# Substitutions in a minibinder against a Chryseobacterium lipocalin-like domain-containing protein

Target sequence: MKNIFLCSGILICLSFSEFQKNEFLGNWNIIDSYNIEETGVKEIALHSMIKKKITEQRSQIIFTADSIMIKQNDIISDRSKVRDLRKINRDSLVFKFDDHIASFRLKNNRTGILTVDKKAVFHIEK

Starting binder sequence: MSKKLQKALEEALTPESLEEFYRKMEEYAAGGKKSKSEVLDEMIEIMEANNVPVATLIKFAIYINQ

A model of the two together, with the target as the first chain:
């Protein structure tokens, strides 16, 4: 009876550790980038410049248990805390970072789609 | 506009380019004689001329779709 709270603490720690070792975590290469609602030539030009820079700077999106980061030229260039993380189903997360709402959907164990504010889309792969 | 984007632009652009960039952002939002596409192209030219890093371009792409 006295150790009921200790057992509860252990269960919470186990759940956190299991979450940290899931298929969403790690370094993801960006392979495509676009905006959902606009197909105009100039919006395409912006994302074309982004894709070129991604290759030139060897850029990645990195997910950890509590952060989303951008790595470029092998240096972490941007870092944000992940907040309000929820698993929608076995293949999808929703979370917040900075002033944004993001969803991350796995297509398989090596590829996924990150959507920010329901508009900016990034296809990513391990 | 987020503080992270403001800081990123201030770090990447010269003061003159930054002032021009902000004028273009206002023009883009308000509309006017130039189309949104033409104004966006001018902002892209400023960013190319200043060799803006990818992290800043991504933040801008997310912002401009708001």
């Amino acid at each position: 009876m006295k150790n009921i709270f200790l057992c509860s603490g252990i269960l919470i720690c186990l759940s956190f550790s299991e979450f940290q070792k899931n298929e969403f975590l790690g370094n993801w290469n960006i392979i495509d980038s676009y905006n959902i609602e606009e197909t105009g030539v100039k919006e395409i030009a912006l994302h074309s410049m982004i894709k070129k820079k991604i290759t030139e700077q060897r850029s990645q999106i990195i997910f950890t248990a509590d952060s989303i980061m951008i790595k470029q030229n092998d240096i972490i260039s941007d870092r944000s805390k992940v907040r309000d993380l929820r698993k929608i189903n076995r293949d999808s997360l929703v979370f917040k970072f900075d002033d944004h709402i993001a969803s991350f959907r796995l297509k398989n164990n090596r590829t996924g789609i990150l959507t920010v504010d329901k508009k900016a889309v990034f296809h990513i792969e391990k | 506009m987020s503080k992270k984007l403001q800081k990123a632009l201030e770090e990447a652009l010269t003061p003159e380019s930054l002032e021009e960039f902000y004028r273009k952002m206002e023009e883009y939002a308000a509309g006017g004689k130039k189309s949104k596409s033409e104004v966006l192209d001018e902002m892209i030219e400023i960013m190319e001329a200043n060799n803006v890093p990818v992290a800043t371009l991504i933040k801008f792409a997310i912002y401009i779709n708001q």

Every structure and effect reported here came from computational prediction, not from measurement.

## 1. K4W and Q66H

The K4W/Q66H variant was compared with the starting design, the first incumbent, and its predicted binding was judged worse. The binder's K4 had formed salt bridges with target D78 and D98 and hydrogen bonds with S80 and the R79 backbone, while Q66 had hydrogen-bonded to target D117. The variant could not be placed reliably and was discarded. Tryptophan cannot supply lysine's charge, a plausible cause, although Q66H may have contributed.

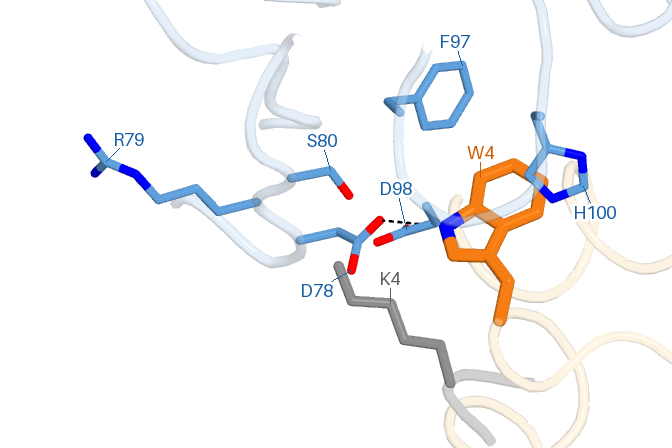
K4W near target D78, R79, S80 and D98, with the old side chain gray, the new one orange and target residues blue. Here and below, any dashes link polar atoms that lie close in one sampled model; the discussion ignores those that don't recur across predictions.

## 2. K4M, V52A and N65D

With K4M, V52A and N65D built in, the binder was predicted to be a far looser partner, and the incumbent stayed. Methionine kept roughly lysine's length but lost the charge suited to the target's aspartates. The binder's V52 had only grazed target K53, whereas N65 had hydrogen-bonded to target N35 and K119. No dependable complex emerged, and the three effects could not be separated.

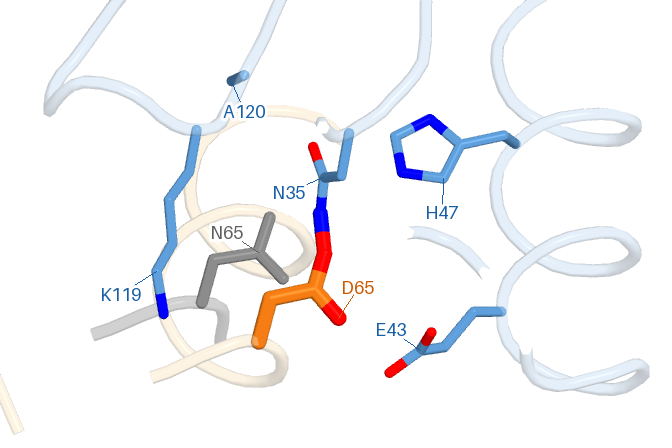
N65D beside target N35, K119 and A120.

## 3. L40N, I62H and N65Q

For L40N, I62H and N65Q together, the prediction was reduced binding, and none was retained. The binder's L40 had rested against target K42, and I62 against target H100 and V116. Both became more polar, while the amide at position 65 gained a carbon of reach. Poorer packing or displaced hydrogen bonds might have been responsible, but the binding mode was too uncertain to tell.

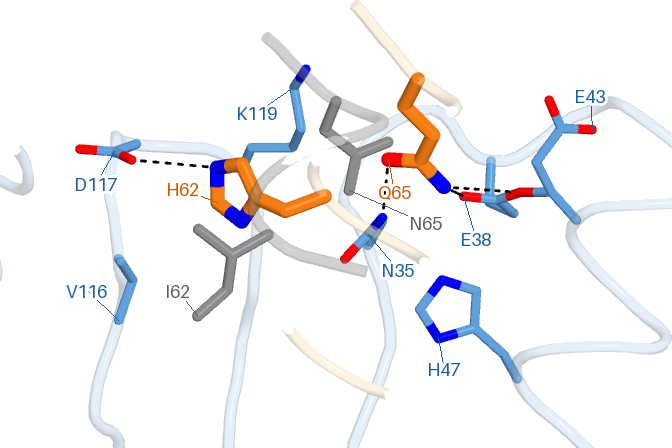
N65Q and I62H near target N35, V116, D117 and K119.

## 4. L57M and A61L

The pair L57M and A61L worsened modelled binding and was set aside. In helix 4 of the binder, L57 had lain against target M49, I50 and K53, and A61 against target L46. Both replacements were hydrophobic, yet no reliable pose resulted, suggesting that this face of the target helix was sensitive to side-chain shape.

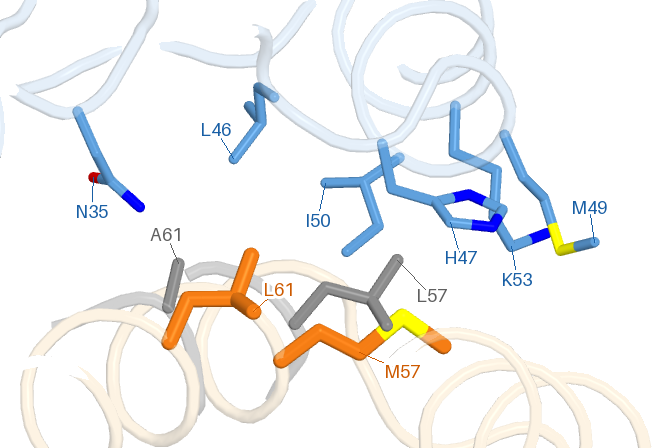
L57M and A61L against target L46, M49, I50 and K53.

## 5. L40E, A61I and I64M

Set against the incumbent, the L40E/A61I/I64M variant was judged better in predicted binding and replaced it. The binder's E40 still packed on target K42 and added a salt bridge to it. I61 reached target E43, L46 and H47, where alanine had met only L46, and M64 lay against K42, where isoleucine had merely brushed L46. Charge pairing and fuller packing probably outweighed losses elsewhere, including the bond from binder Q66 to target D117, but no substitution could be credited alone.

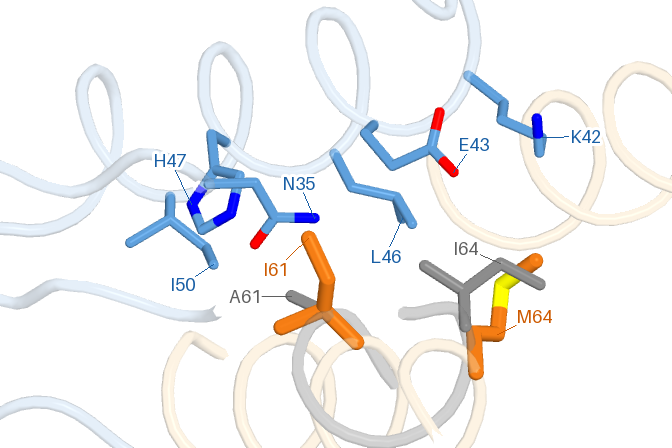
A61I and I64M near target K42, E43, L46 and H47.

## 6. Y28H and V54I

Introducing Y28H and V54I gave what was expected to be a looser partner, so the incumbent remained. Binder position 28, in helix 2, made no lasting target contact with either side chain. I54 gained packing on target I50 and Q72 but lost valine's contacts with target I54, Q57 and S59. The binder's K4 also lost its salt bridge to target D78 and its bonds to R79 and S80. That loss may have explained the decline, though either substitution could have caused it.

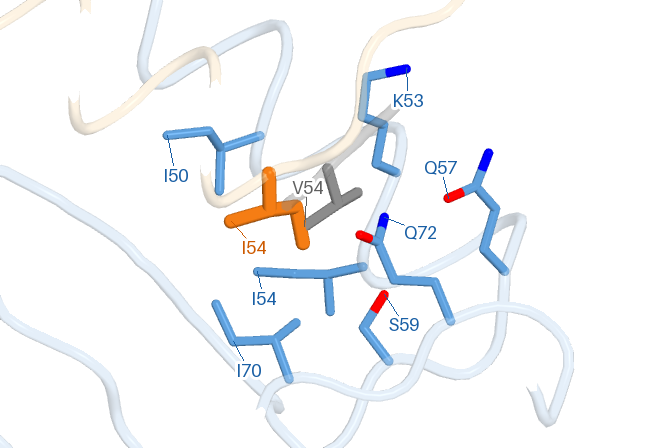
V54I among target I50, K53, I54, Q57 and Q72.

## 7. L57M

The prediction for L57M alone was sharply reduced binding, and leucine was kept. The binder's packing against target M49, I50 and K53 gave way to an unresolved pose. Because this substitution was isolated, the result suggested that branched leucine fitted the patch in a way that the longer, more flexible methionine did not.

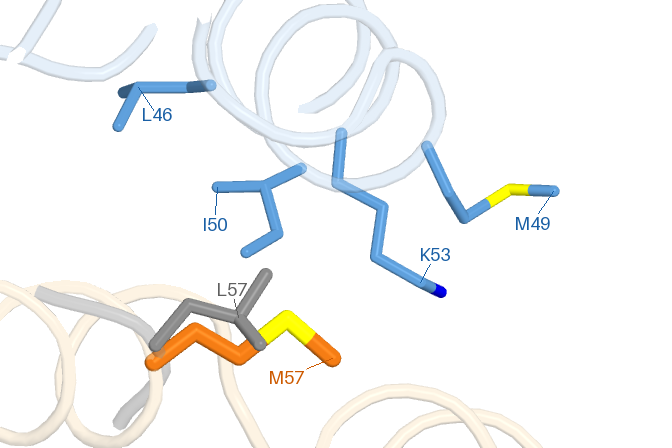
L57M beside target M49, I50 and K53.

## 8. E40R and A55E

Together, E40R and A55E greatly improved modelled binding, and the variant became the incumbent. The binder shifted on the target. Its R40 left target K42 to form salt bridges with E38 and E43 and a hydrogen bond with N35, while E55 packed on target S77 in place of alanine's contacts with I70 and Q72. Binder K59 lost its salt bridge to target D78, and I61 left L46.

Opposite charges at position 40 had thus each found partners, in different poses. Arginine's reach to two carboxylates offered an attractive explanation, but its effect was not separated from that of A55E.

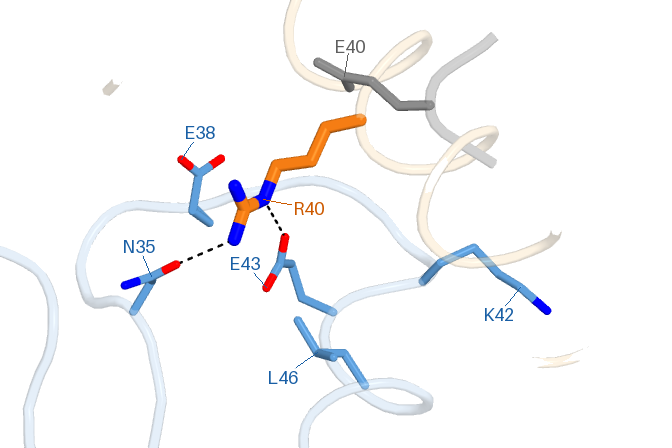
E40R near target N35, E38, K42 and E43.

## 9. D41E, E45R and N51P

The D41E/E45R/N51P variant was assessed as far worse than the incumbent in predicted binding and was dropped. The binder's D41 had hydrogen-bonded to the backbone of target V41 and K42, E45 had packed on K42, and N51 had bonded to target K53. No credible complex was obtained. Glutamate may have overshot the backbone, arginine may have repelled K42, and proline lacked the amide side chain for K53.

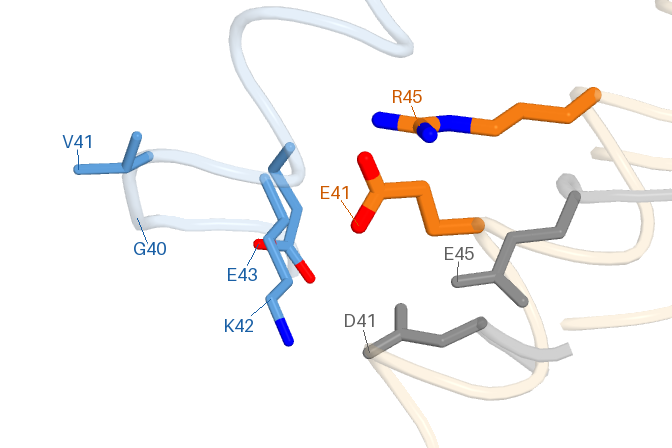
D41E and E45R near target G40, V41, K42 and E43.

## 10. P53Y and K59H

Once given P53Y and K59H, the binder was predicted to hold the target far more loosely, and neither was adopted. Its P53 had scarcely met target K53 and Q57, but may have constrained the loop before helix 4. K59 had bonded to the backbone of target S77 and packed on D78, a role perhaps ill suited to the shorter, mostly neutral histidine. The variant's placement was too doubtful to distinguish these explanations.

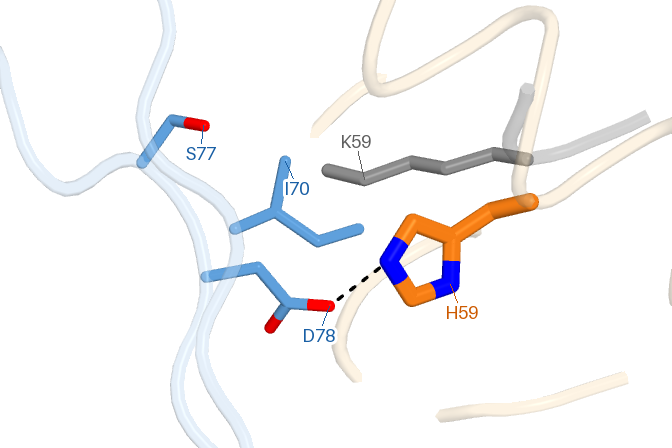
K59H beside target S77 and D78.

## 11. K4L, E45M and P53K

For K4L, E45M and P53K, the computed verdict was greatly reduced binding, leaving the incumbent in place. No trustworthy pose was found. Leucine could not reproduce the salt bridges from binder K4 to target D78 and D98, methionine removed a negative charge beside target K42, and the new lysine stood near target K53. Every variant lacking K4 had fared worse, although each carried other substitutions.

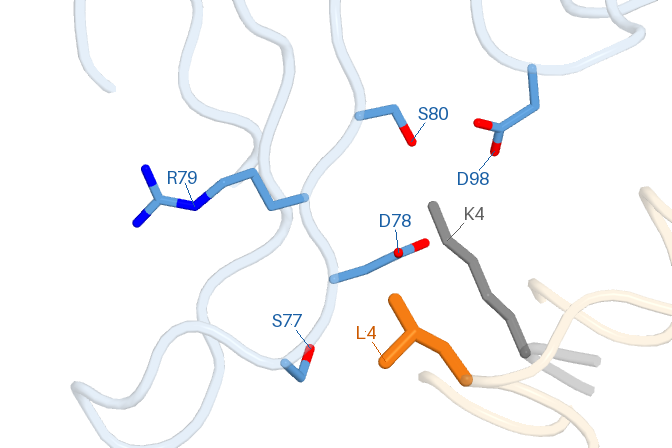
K4L near target D78, R79, S80 and D98, with the variant laid onto the earlier design's pose.

## 12. P53T, V54K and I61L

The combination P53T, V54K and I61L severely worsened modelled binding and was rejected. The binder's V54 had nestled among target K53, I54, Q57 and Q72, and I61 against target Y34, N35, I50 and A120. With no settled pose, causes could only be inferred: lysine put a positive charge beside target K53, leucine moved the branch point of a closely packed side chain, and threonine loosened the loop.

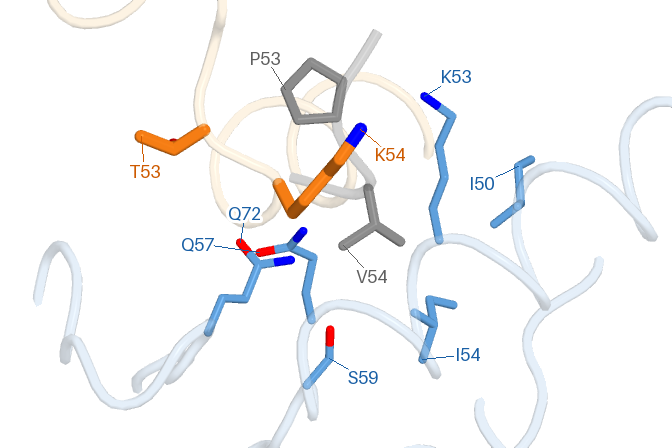
V54K and P53T near target K53, I54, Q57 and Q72.

## 13. S37Q and E48L

Compared with the incumbent, the S37Q/E48L variant was judged far worse in predicted binding and went no further. In binder helix 3, S37 had bonded to the backbone of target G40, and E48 had paired with target K42 while packing on M49. The complex was no longer well defined. Leucine could not form that salt bridge, and glutamine may have been too long for serine's place.

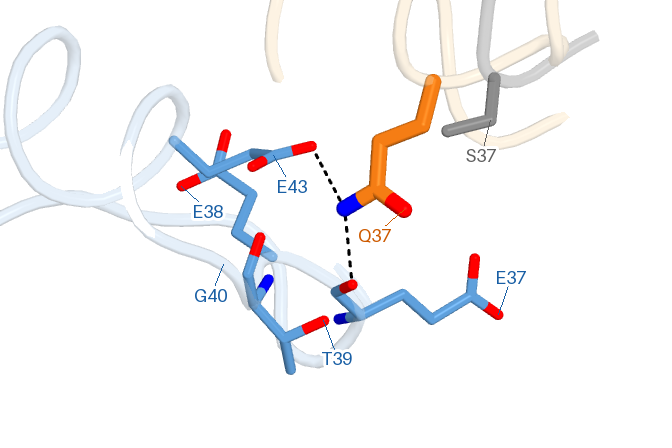
S37Q beside target T39 and G40.

## 14. V54I

With V54I alone, the binder was predicted to be a tighter partner, and it became the incumbent. The extra carbon reached target I50, while contacts with K53, Q57 and Q72 persisted and that with target I54 was lost. Binder I61 also gained target L46 and F122, suggesting fuller hydrophobic packing along helix 4. The same substitution had fared worse in variant 6, so its value apparently depended on the shifted pose or the absence of Y28H.

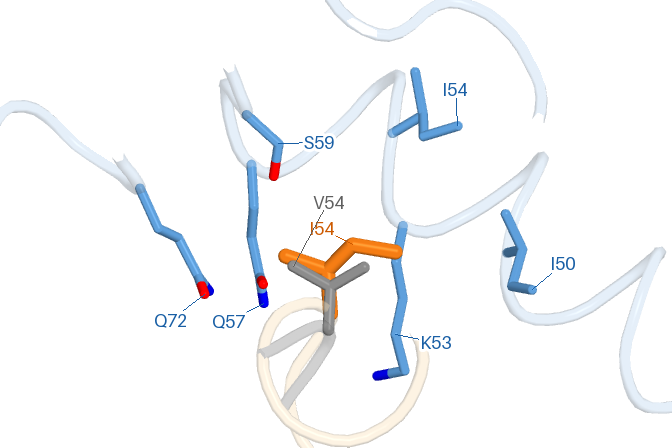
V54I among target I50, K53, I54, Q57 and Q72.

## 15. E55Q and I62N

The prediction for E55Q with I62N was much weaker binding, and the incumbent stood. The binder's E55 had lain against target Q72 and S77, and I62 against target F122. Glutamine removed a charge with little change of shape, whereas asparagine offered a small polar group to an aromatic ring. Either might have accounted for the absence of a reliable pose.

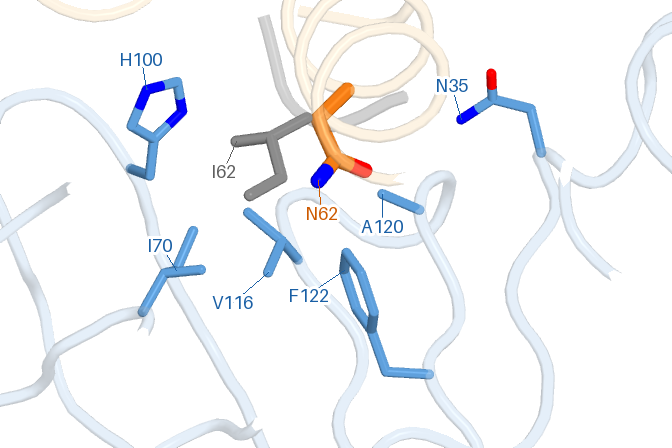
I62N near target H100, V116 and F122, with the variant laid onto the earlier design's pose.

## 16. E55A

On its own, E55A greatly worsened modelled binding, and glutamate was retained. The binder's E55 had packed on target Q72 and S77 and bonded to Q72 through its backbone, but the alanine variant could not be positioned with confidence. Alanine had served in the earlier pose, so the need for glutamate apparently arose with the shifted one. The contacts included no salt bridge and did not fully explain so large an effect.

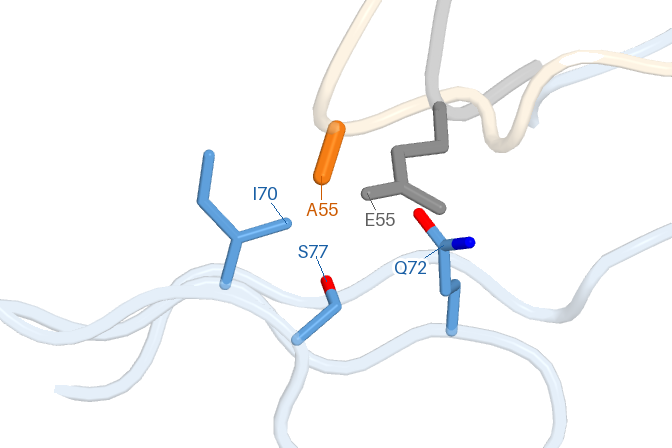
E55A beside target I70, Q72 and S77.

## 17. Y28H, R40E and L57M

The Y28H/R40E/L57M variant was rated far below the incumbent in predicted binding and was not kept. It yielded no dependable complex. Glutamate at binder position 40 would have faced target E38 and E43 with a like charge, although it had suited K42 in the earlier pose. L57M had already been damaging alone, however, and Y28 had no steady target contact, so the reversal could not be blamed specifically.

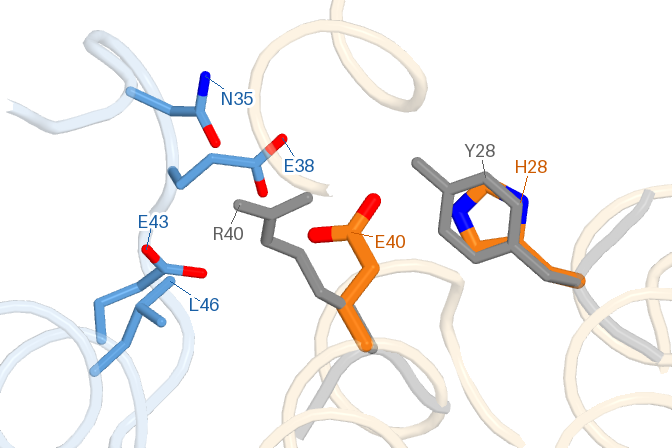
R40E and Y28H, shown with target N35, E38, E43 and L46, with the variant laid onto the earlier design's pose.

## The resulting design

The best design was variant 14, which differed from the start by L40R, V54I, A55E, A61I and I64M. Its predicted binding was far better than that of the starting binder, and its interface was modelled with confidence.

Final binder sequence: MSKKLQKALEEALTPESLEEFYRKMEEYAAGGKKSKSEVRDEMIEIMEANNVPIETLIKFIIYMNQ

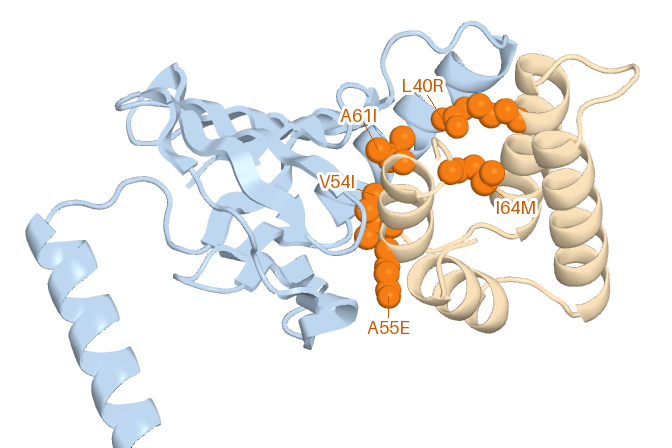
The final complex, with the target pale blue, the binder pale orange and side chains that differ from the start as orange spheres.

## What the predictions favored

The predictions favored branched hydrophobic side chains along binder helix 4. I54 and L57 covered target I50 and K53, I61 reached Y34, L46, I50, A120 and F122, and I58 and I62 also met F122. On the same helix, glutamate was preferred at position 55, against target Q72 and S77.

Around this core, the favored binder residues complemented the target's polar groups: K4 with target D78 and D98, R40 with E38 and E43, E48 with K42, D41 with the V41 and K42 backbone, N51 with K53, and K59 with the S77 backbone.

Only the preferences for I54, E55 and L57 rested on single substitutions, with methionine at 57 and alanine at 55 the clearest choices to avoid. Combined variants argued more tentatively against uncharged residues at 4 and 48, polar residues at 62, lysine at 54, leucine at 61 and replacement of P53. The preferences at 40 and 55, and possibly 54, appeared to depend on the pose, and were best applied together.